# Shaping a nanobody against HPr

We begin with a nanobody that rests its three CDR loops and part of its framework against the phosphocarrier protein HPr from Actinomycetes. Every structure and every effect on binding here is a computational prediction, not something measured in an experiment.

The target: MPDRSVVIASANGLHARPASLFVQAVAASGLAVELTRGDKTLNASSILGLISLGLQHGDEVTLHAEGDNADAVLDDLAGFLGTDHDA

The starting nanobody: QVQLVESGGGLVQAGGSLRLACIASGRTSSLYAMAWFRQAPGKEREFVAAIMWRDGTTYYGESVKGRFTISRDNAKNTVYLQMNRLKPEDTAVYFCAAEIHYILPTGAPLPELFWGQGTQVTVSS

Co-folded model of the target and the binder:
Amino acid sequence: MPDRSVVIASANGLHARPASLFVQAVAASGLAVELTRGDKTLNASSILGLISLGLQHGDEVTLHAEGDNADAVLDDLAGFLGTDHDA
Amino acid sequence: QVQLVESGGGLVQAGGSLRLACIASGRTSSLYAMAWFRQAPGKEREFVAAIMWRDGTTYYGESVKGRFTISRDNAKNTVYLQMNRLKPEDTAVYFCAAEIHYILPTGAPLPELFWGQGTQVTVSS
């Protein structure tokens, strides 16, 4: 099960600061993670890419990764996006 | 490891145009993306525009879409921002950003982000 969907919980969306923290978590996973919103897919380790999507509070995104540990990594990353970092 | 130098800022009347440039130097062989952000006093940095270095794909912030154009010159490692129909609300320090990707032994990318010192754009009414 290489996919996880999650709703962005941060009150101001995935702006530069929470995007930076998310990218750090993706990098720490050691996996190539893709993020999809609508018809656009990007490498989740790209901070400029994440910011350019303009992810807002309430947006649904899908994370994709492959590898032996992908399910655990996707759970952690989805947990990050599902937490309000602007509180 | 990467140095970014912005130029082209200044004072301009509302409705006018400016062209910003940013030259990247240093270890640019793994350049992934370049972008412009801006910051007005007391506000968070705001995304303006980005260009993906490999394929030239561009992205724009909603407030500048249709008025600003980002472009690149790969031979000069330079990104440009053409700013048309400027408004007083566009007044800010404009920062160039560059994203470099290192490849880990696992094959996964490790991005690194560099910022310029910024160039002031002031739009008078």

Numbering runs sequentially along each chain, with no antibody scheme. At the centre is HPr's helical Leu48, surrounded by the binder's Ala33, Ala35, Phe37, Glu99 and Leu113. Leu113 also meets HPr's Ile47, while the binder's Phe47 covers HPr's Ile51 and Ser52.

All substitutions are in the binder. We compare each mutant with the baseline, the best design so far, and carry forward only improvements.

## 1. Glu99 to Ile

Glu99, in CDR3, lies against HPr's Ser46 and Leu48, hydrogen-bonding to Ser46 and the backbone of Ile47 and Leu48. Our model estimates that isoleucine diminishes binding. No reliable pose emerges, plausibly because a hydrocarbon side chain cannot make those bonds.

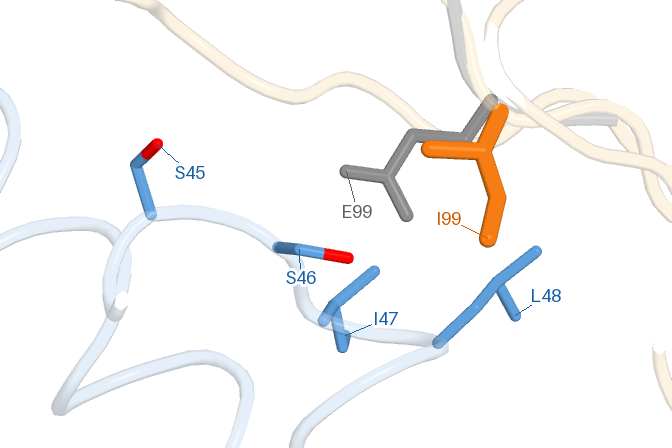
Glu99 to Ile, overlaid on the earlier pose by HPr's Ser45, Ser46, Ile47 and Leu48, with the old side chain gray, the new orange and the target's residues blue. Only one of the repeated predictions is pictured each time, with dashes for its possible hydrogen bonds; a bond that most other predictions lack is treated as absent in the text.

## 2. Ala35 to Glu

Ala35, in CDR1, touches HPr's Leu48. With glutamate, the interface is predicted to weaken. The model cannot place this mutant confidently; burying a charge beside leucine is probably costly.

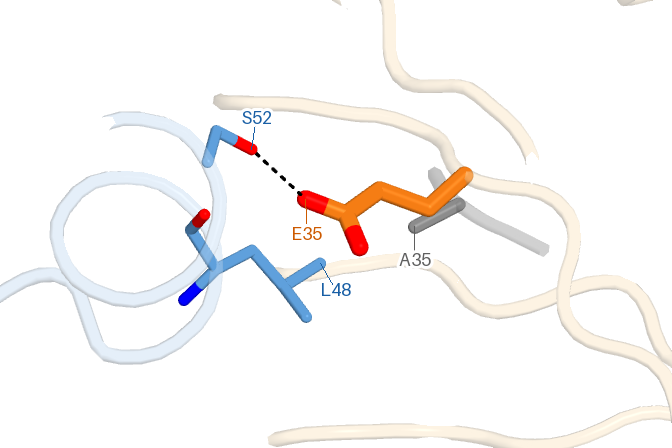
Ala35 to Glu, with HPr's Leu48 and Ser52.

## 3. Pro109 to Val

Pro109, in CDR3, grazes HPr's Asn43 and Ser45. If tested, valine is expected to come out level with the baseline. It sits against Ser45, apparently to little benefit, so proline stays.

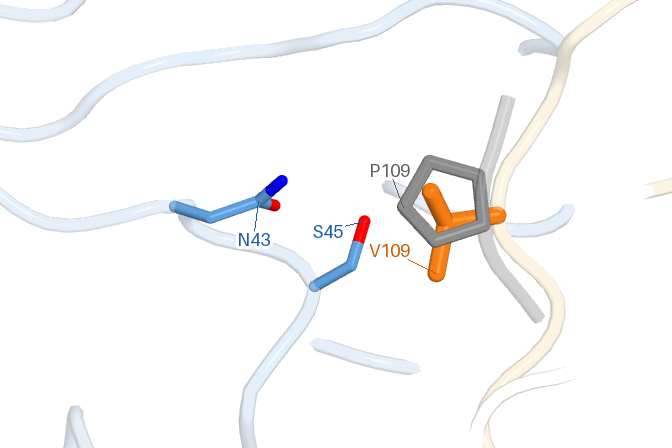
Pro109 to Val, with HPr's Asn43 and Ser45.

## 4. Glu112 to Tyr

Further along CDR3, Glu112 has no consistent contact with HPr. Our model estimates that tyrosine boosts binding, and it joins the baseline. The ring only brushes HPr's Gln24 and Ile47, so removing a charge near this partly hydrophobic surface may matter as much as adding contact.

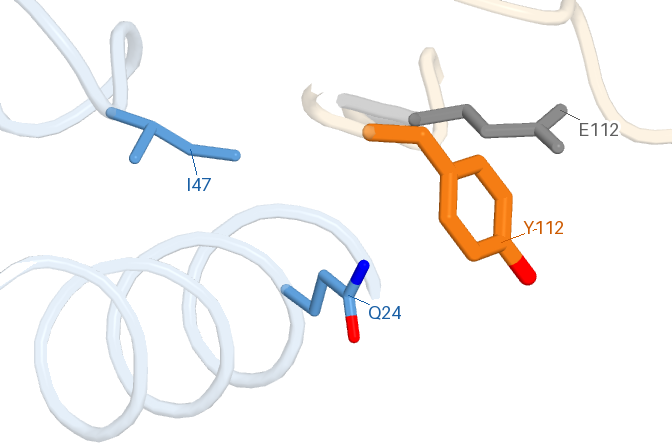
Glu112 to Tyr, with the old binder overlaid on the new pose by HPr's Gln24 and Ile47.

## 5. Met34 to Phe and His101 to Asn

Met34 in CDR1 lightly touches HPr's Leu48, as His101 in CDR3 does HPr's Ser45. Together, the substitutions are predicted to weaken the interface. Phe34 remains marginal and Asn101 loses contact, but we cannot say which is responsible.

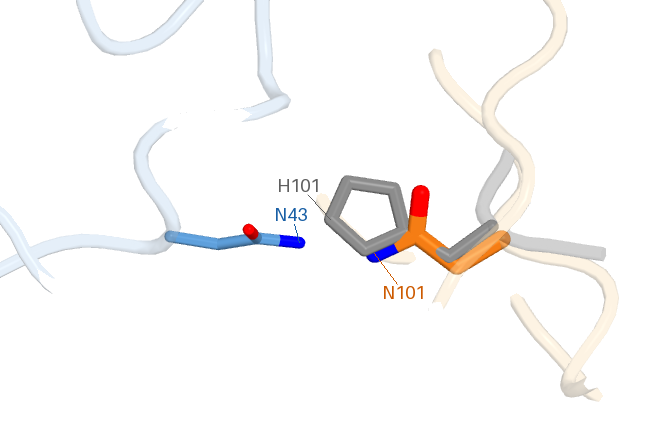
His101 to Asn, with the old binder overlaid on the new pose by HPr's Asn43.

## 6. Tyr32 to Pro and Tyr112 to Trp

Tyr32 in CDR1 rests on HPr's Ser46, while Tyr112 skims HPr's Gln24 and Ile47. We expect this mutant to tie with the baseline. Pro32 loses contact, Trp112 keeps its light touch, and framework Trp115 reaches HPr's Ala16. Losses and gains may cancel; both tyrosines stay.

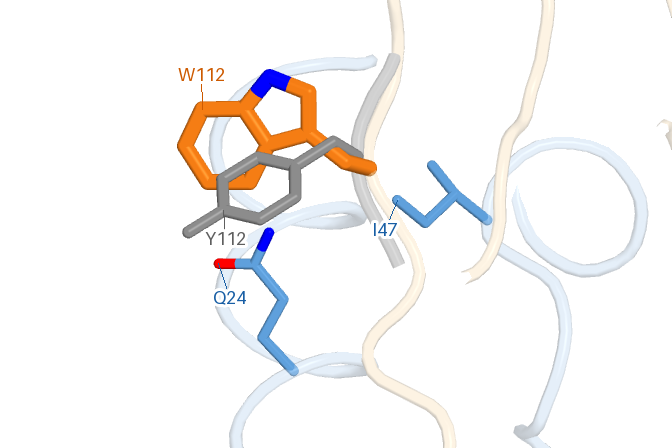
Tyr112 to Trp, with HPr's Gln24 and Ile47.

## 7. Leu110 to Ala

In the current baseline, CDR3's Leu110 leans on Gln24 in an HPr helix. Our model estimates that alanine leaves binding about the same. The contact disappears, suggesting that it contributes little, and we keep leucine.

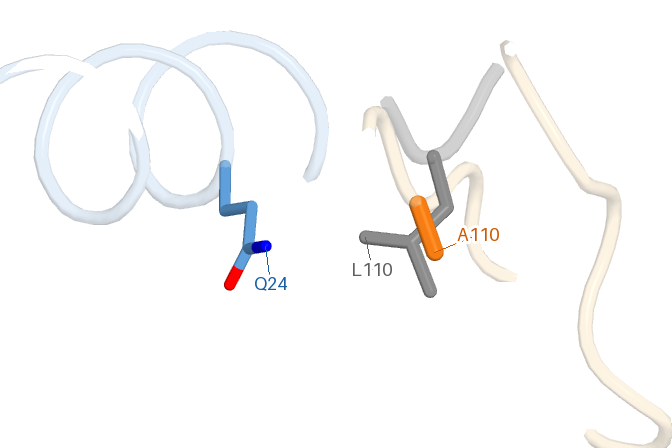
Leu110 to Ala, with HPr's Gln24.

## 8. Leu110 to Phe

Now the same leucine, against HPr's Gln24, becomes phenylalanine. The interface is predicted to strengthen, and Phe110 enters the baseline. Its ring spans HPr's Gln24 and Ala27, about a helical turn apart, while the binder's Trp115 meets HPr's Ala16. Broader coverage of this helix probably helps.

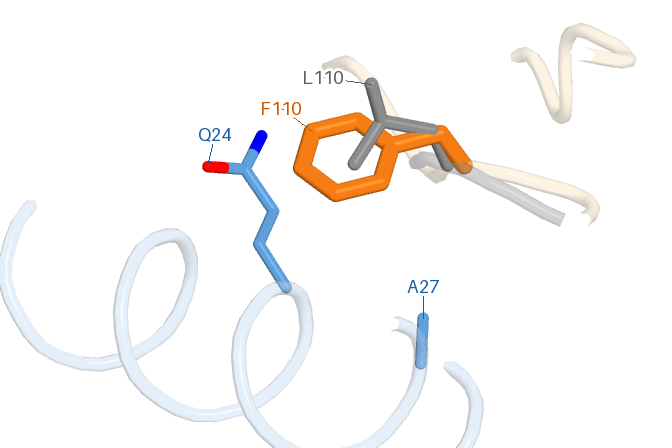
Leu110 to Phe, with HPr's Gln24 and Ala27.

## 9. Pro111 to Ala and Tyr112 to Glu

CDR3's Pro111 now nestles among HPr's Val23, Gln24, Ala27 and Ile47, its backbone hydrogen-bonded to Gln24. Tyr112 brushes HPr's Gln24 and Ile47. This mutant is expected to fall far behind the baseline. It finds no trustworthy pose. Losing proline's rigid ring and restoring the charge could both contribute.

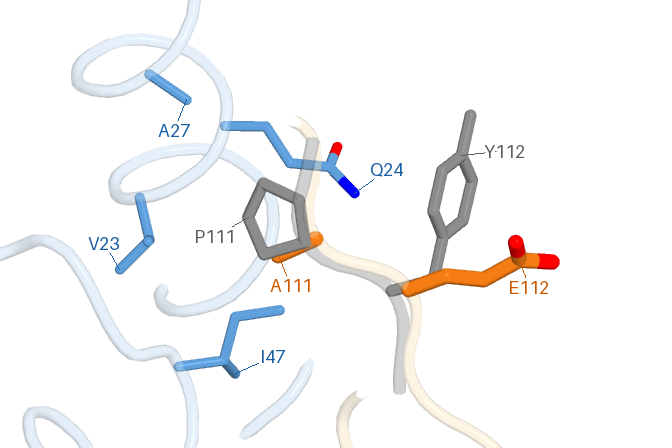
Pro111 to Ala and Tyr112 to Glu, overlaid on the earlier pose by HPr's Val23, Gln24, Ala27 and Ile47.

## 10. Phe110 to Asn

Phe110 covers HPr's Gln24 and Ala27. Our model estimates that asparagine reduces binding. It only grazes Gln24, and the binder's Trp115 leaves HPr's Ala16. A short polar group seems unable to cover the helix as the ring does.

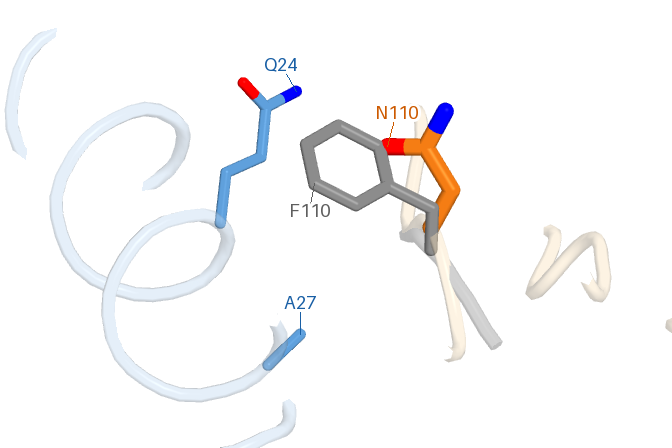
Phe110 to Asn, with HPr's Gln24 and Ala27.

## 11. Phe110 to Tyr

Here we add a hydroxyl to the ring lying over HPr's Gln24 and Ala27. The predicted interface becomes weaker. Tyrosine touches the same residues, so the contacts do not explain the loss.

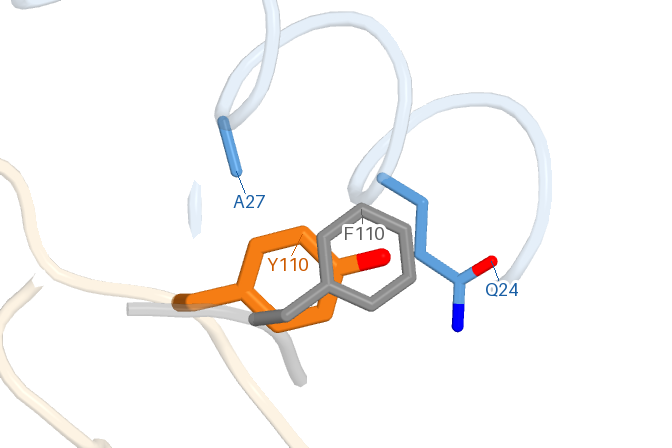
Phe110 to Tyr, with HPr's Gln24 and Ala27.

## 12. Leu113 to Pro

Leu113, in CDR3, presses against HPr's Ile47 and Leu48. If tested, proline is expected to trail the baseline by a wide margin. It makes no lasting contact, the pose moves, and HPr's Gln24 loses both its contact with the binder's Phe110 and its hydrogen bond to Pro111. Proline likely removes a hydrophobic anchor and may distort the loop.

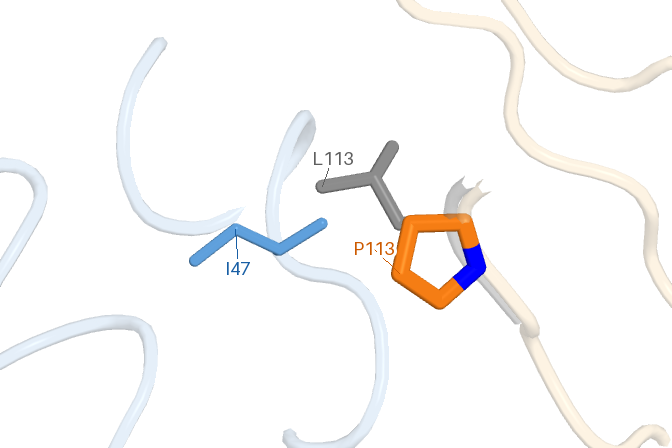
Leu113 to Pro, with the old binder overlaid on the new pose by HPr's Ile47.

## 13. Phe110 to Asp

We return to the ring over HPr's Gln24 and Ala27. Our model estimates that aspartate diminishes binding. It makes no stable contact, and the binder's Trp115 loses HPr's Ala16. A short carboxylate presumably prefers water to this patch.

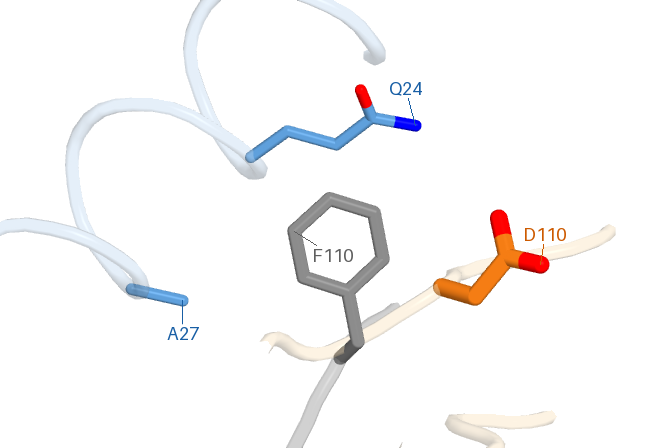
Phe110 to Asp, with HPr's Gln24 and Ala27.

## 14. Ala33 to Val

Ala33, in CDR1, borders HPr's Leu48. With valine, the interface is predicted to be neither stronger nor weaker. Val33 still meets Leu48, but the binder shifts: its Tyr32 and Tyr59 reach HPr's Asn43 and Lys40, while its Ala35, Glu99 and Phe110 each give up a contact. The trade looks even, and alanine stays.

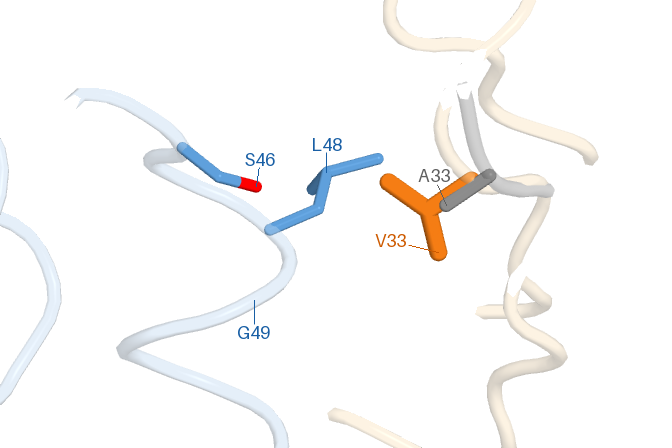
Ala33 to Val, with the old binder overlaid on the new pose by HPr's Ser46, Leu48 and Gly49.

## 15. Pro111 to Val

Pro111 fits among HPr's Val23, Gln24, Ala27 and Ile47, with its backbone bond to Gln24. We expect valine to finish behind the baseline. In an altered pose, it lies against HPr's Ser45 and Ser46, its backbone bonding to Ser45, and the binder's Ala33, Glu99 and Phe110 lose contacts. Proline's ring may hold the loop against the helix.

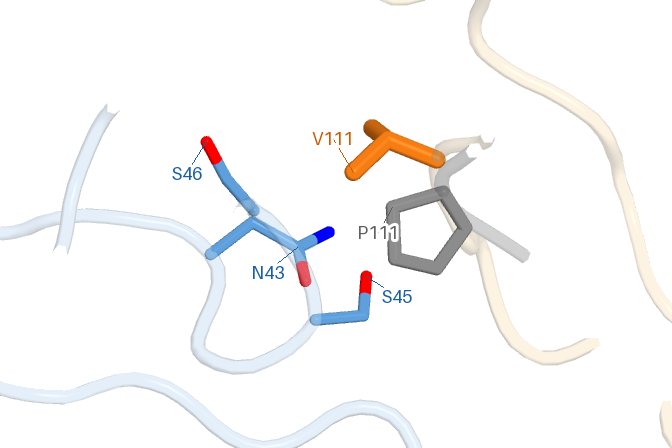
Pro111 to Val, with the old binder overlaid on the new pose by HPr's Asn43, Ser45 and Ser46.

## 16. Phe110 to Arg

Next, a long, positive side chain replaces the ring on HPr's Gln24 and Ala27. Our model estimates essentially unchanged binding, so phenylalanine stays. Arginine finds no steady partner, and the binder repositions, loosening Pro111 but bringing its Tyr32 to HPr's Asn43 and its Tyr59 to HPr's Lys40. Those contacts may compensate for the missing ring.

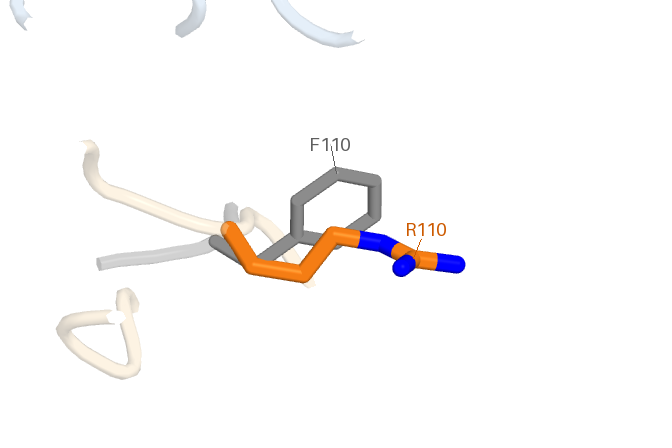
Phe110 to Arg, with the old binder overlaid on the new pose and no HPr residue near enough to draw.

## 17. Ala35 to Phe and Met52 to Glu

Ala35 touches HPr's Leu48, while Met52, in CDR2, skims HPr's Ser46, Leu48 and Gly49. The interface is predicted to strengthen, and both substitutions join the baseline.

Phe35 and Glu52 both lie against HPr's Leu48, now joined by the binder's Tyr32 and Tyr59. HPr's Ser46 gains contact with the binder's His101 but loses its hydrogen bond to Glu99. Framework Phe37 and Phe47 release HPr's Leu48 and Ser52, respectively. Fuller enclosure of the leucine may explain the gain, though we cannot credit either substitution alone.

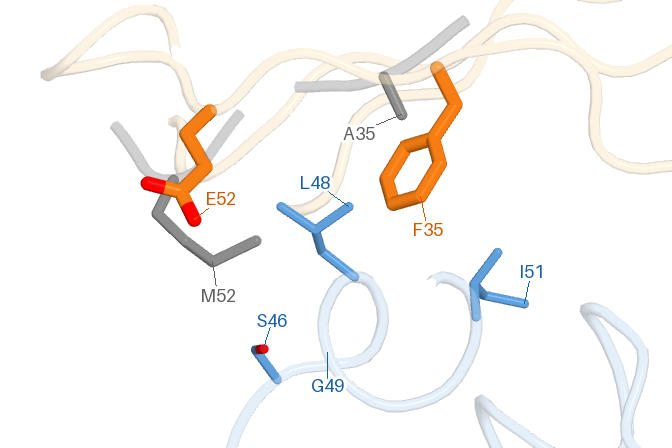
Ala35 to Phe and Met52 to Glu, with HPr's Ser46, Leu48, Gly49 and Ile51.

## 18. Phe35 to Lys and Phe110 to Thr

Phe35 meets HPr's Leu48, and Phe110 covers HPr's Gln24 and Ala27. This mutant is expected to land far behind the baseline. Its placement is uncertain. A charge beside leucine and reduced coverage of the helix are both plausible causes.

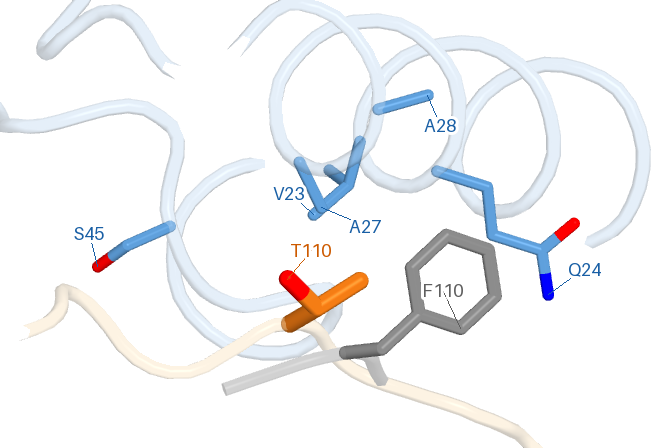
Phe110 to Thr, overlaid on the earlier pose by HPr's Val23, Gln24, Ala27, Ala28 and Ser45.

## 19. Leu113 to Thr

In this baseline, Leu113 rests on HPr's Ile47. Our model estimates that threonine sharply diminishes binding. It scarcely reaches Ile47, and the binder slides, its Phe37 and Phe47 meeting HPr's Ser20 and Ala16. As with proline, the lost hydrophobic anchor is the likely cause.

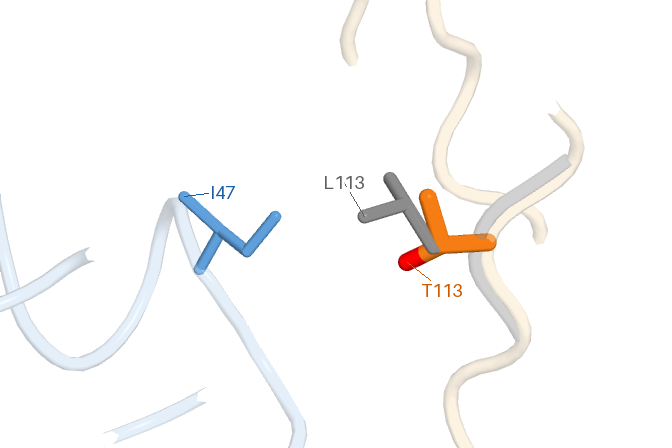
Leu113 to Thr, with the old binder overlaid on the new pose by HPr's Ile47.

## What HPr wants from a binder

Our best design is mutant 17, carrying Ala35 to Phe, Met52 to Glu, Leu110 to Phe and Glu112 to Tyr. It is predicted to bind far better than the start, with moderate confidence in the modelled interface.

Its sequence: QVQLVESGGGLVQAGGSLRLACIASGRTSSLYAMFWFRQAPGKEREFVAAIEWRDGTTYYGESVKGRFTISRDNAKNTVYLQMNRLKPEDTAVYFCAAEIHYILPTGAPFPYLFWGQGTQVTVSS

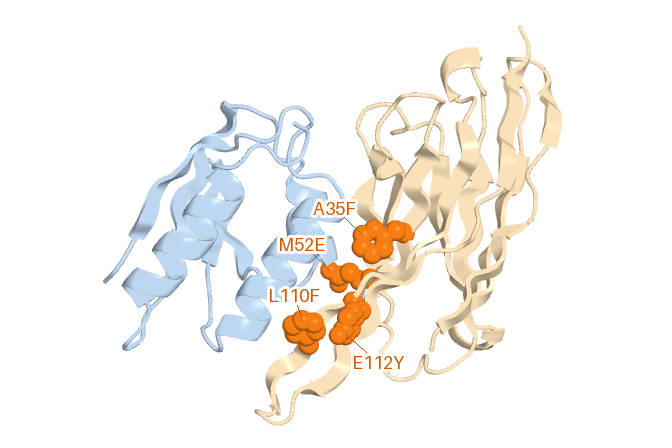
The final complex, with HPr pale blue, the binder pale orange and the side chains that differ from the start as orange spheres.

The predictions favor a binder that encloses HPr's Ile47 and Leu48. That means leucine at binder position 113 for hydrophobic contact, glutamate at 99 to hydrogen-bond with the target's backbone, and Phe35 with Glu52, supported only as a pair.

Along the HPr helix bearing Gln24, they favor phenylalanine at binder position 110, a rigid proline at 111, and an uncharged aromatic over glutamate at 112. Position 110 follows no simple rule: tyrosine, asparagine and aspartate fall short, yet arginine draws level in a different pose.

They advise against replacing the binder's Glu99 with a hydrophobic residue, putting a charge at 35, or giving up Pro111. Above all, they favor keeping Leu113, where either proline or threonine alone brings a large predicted loss.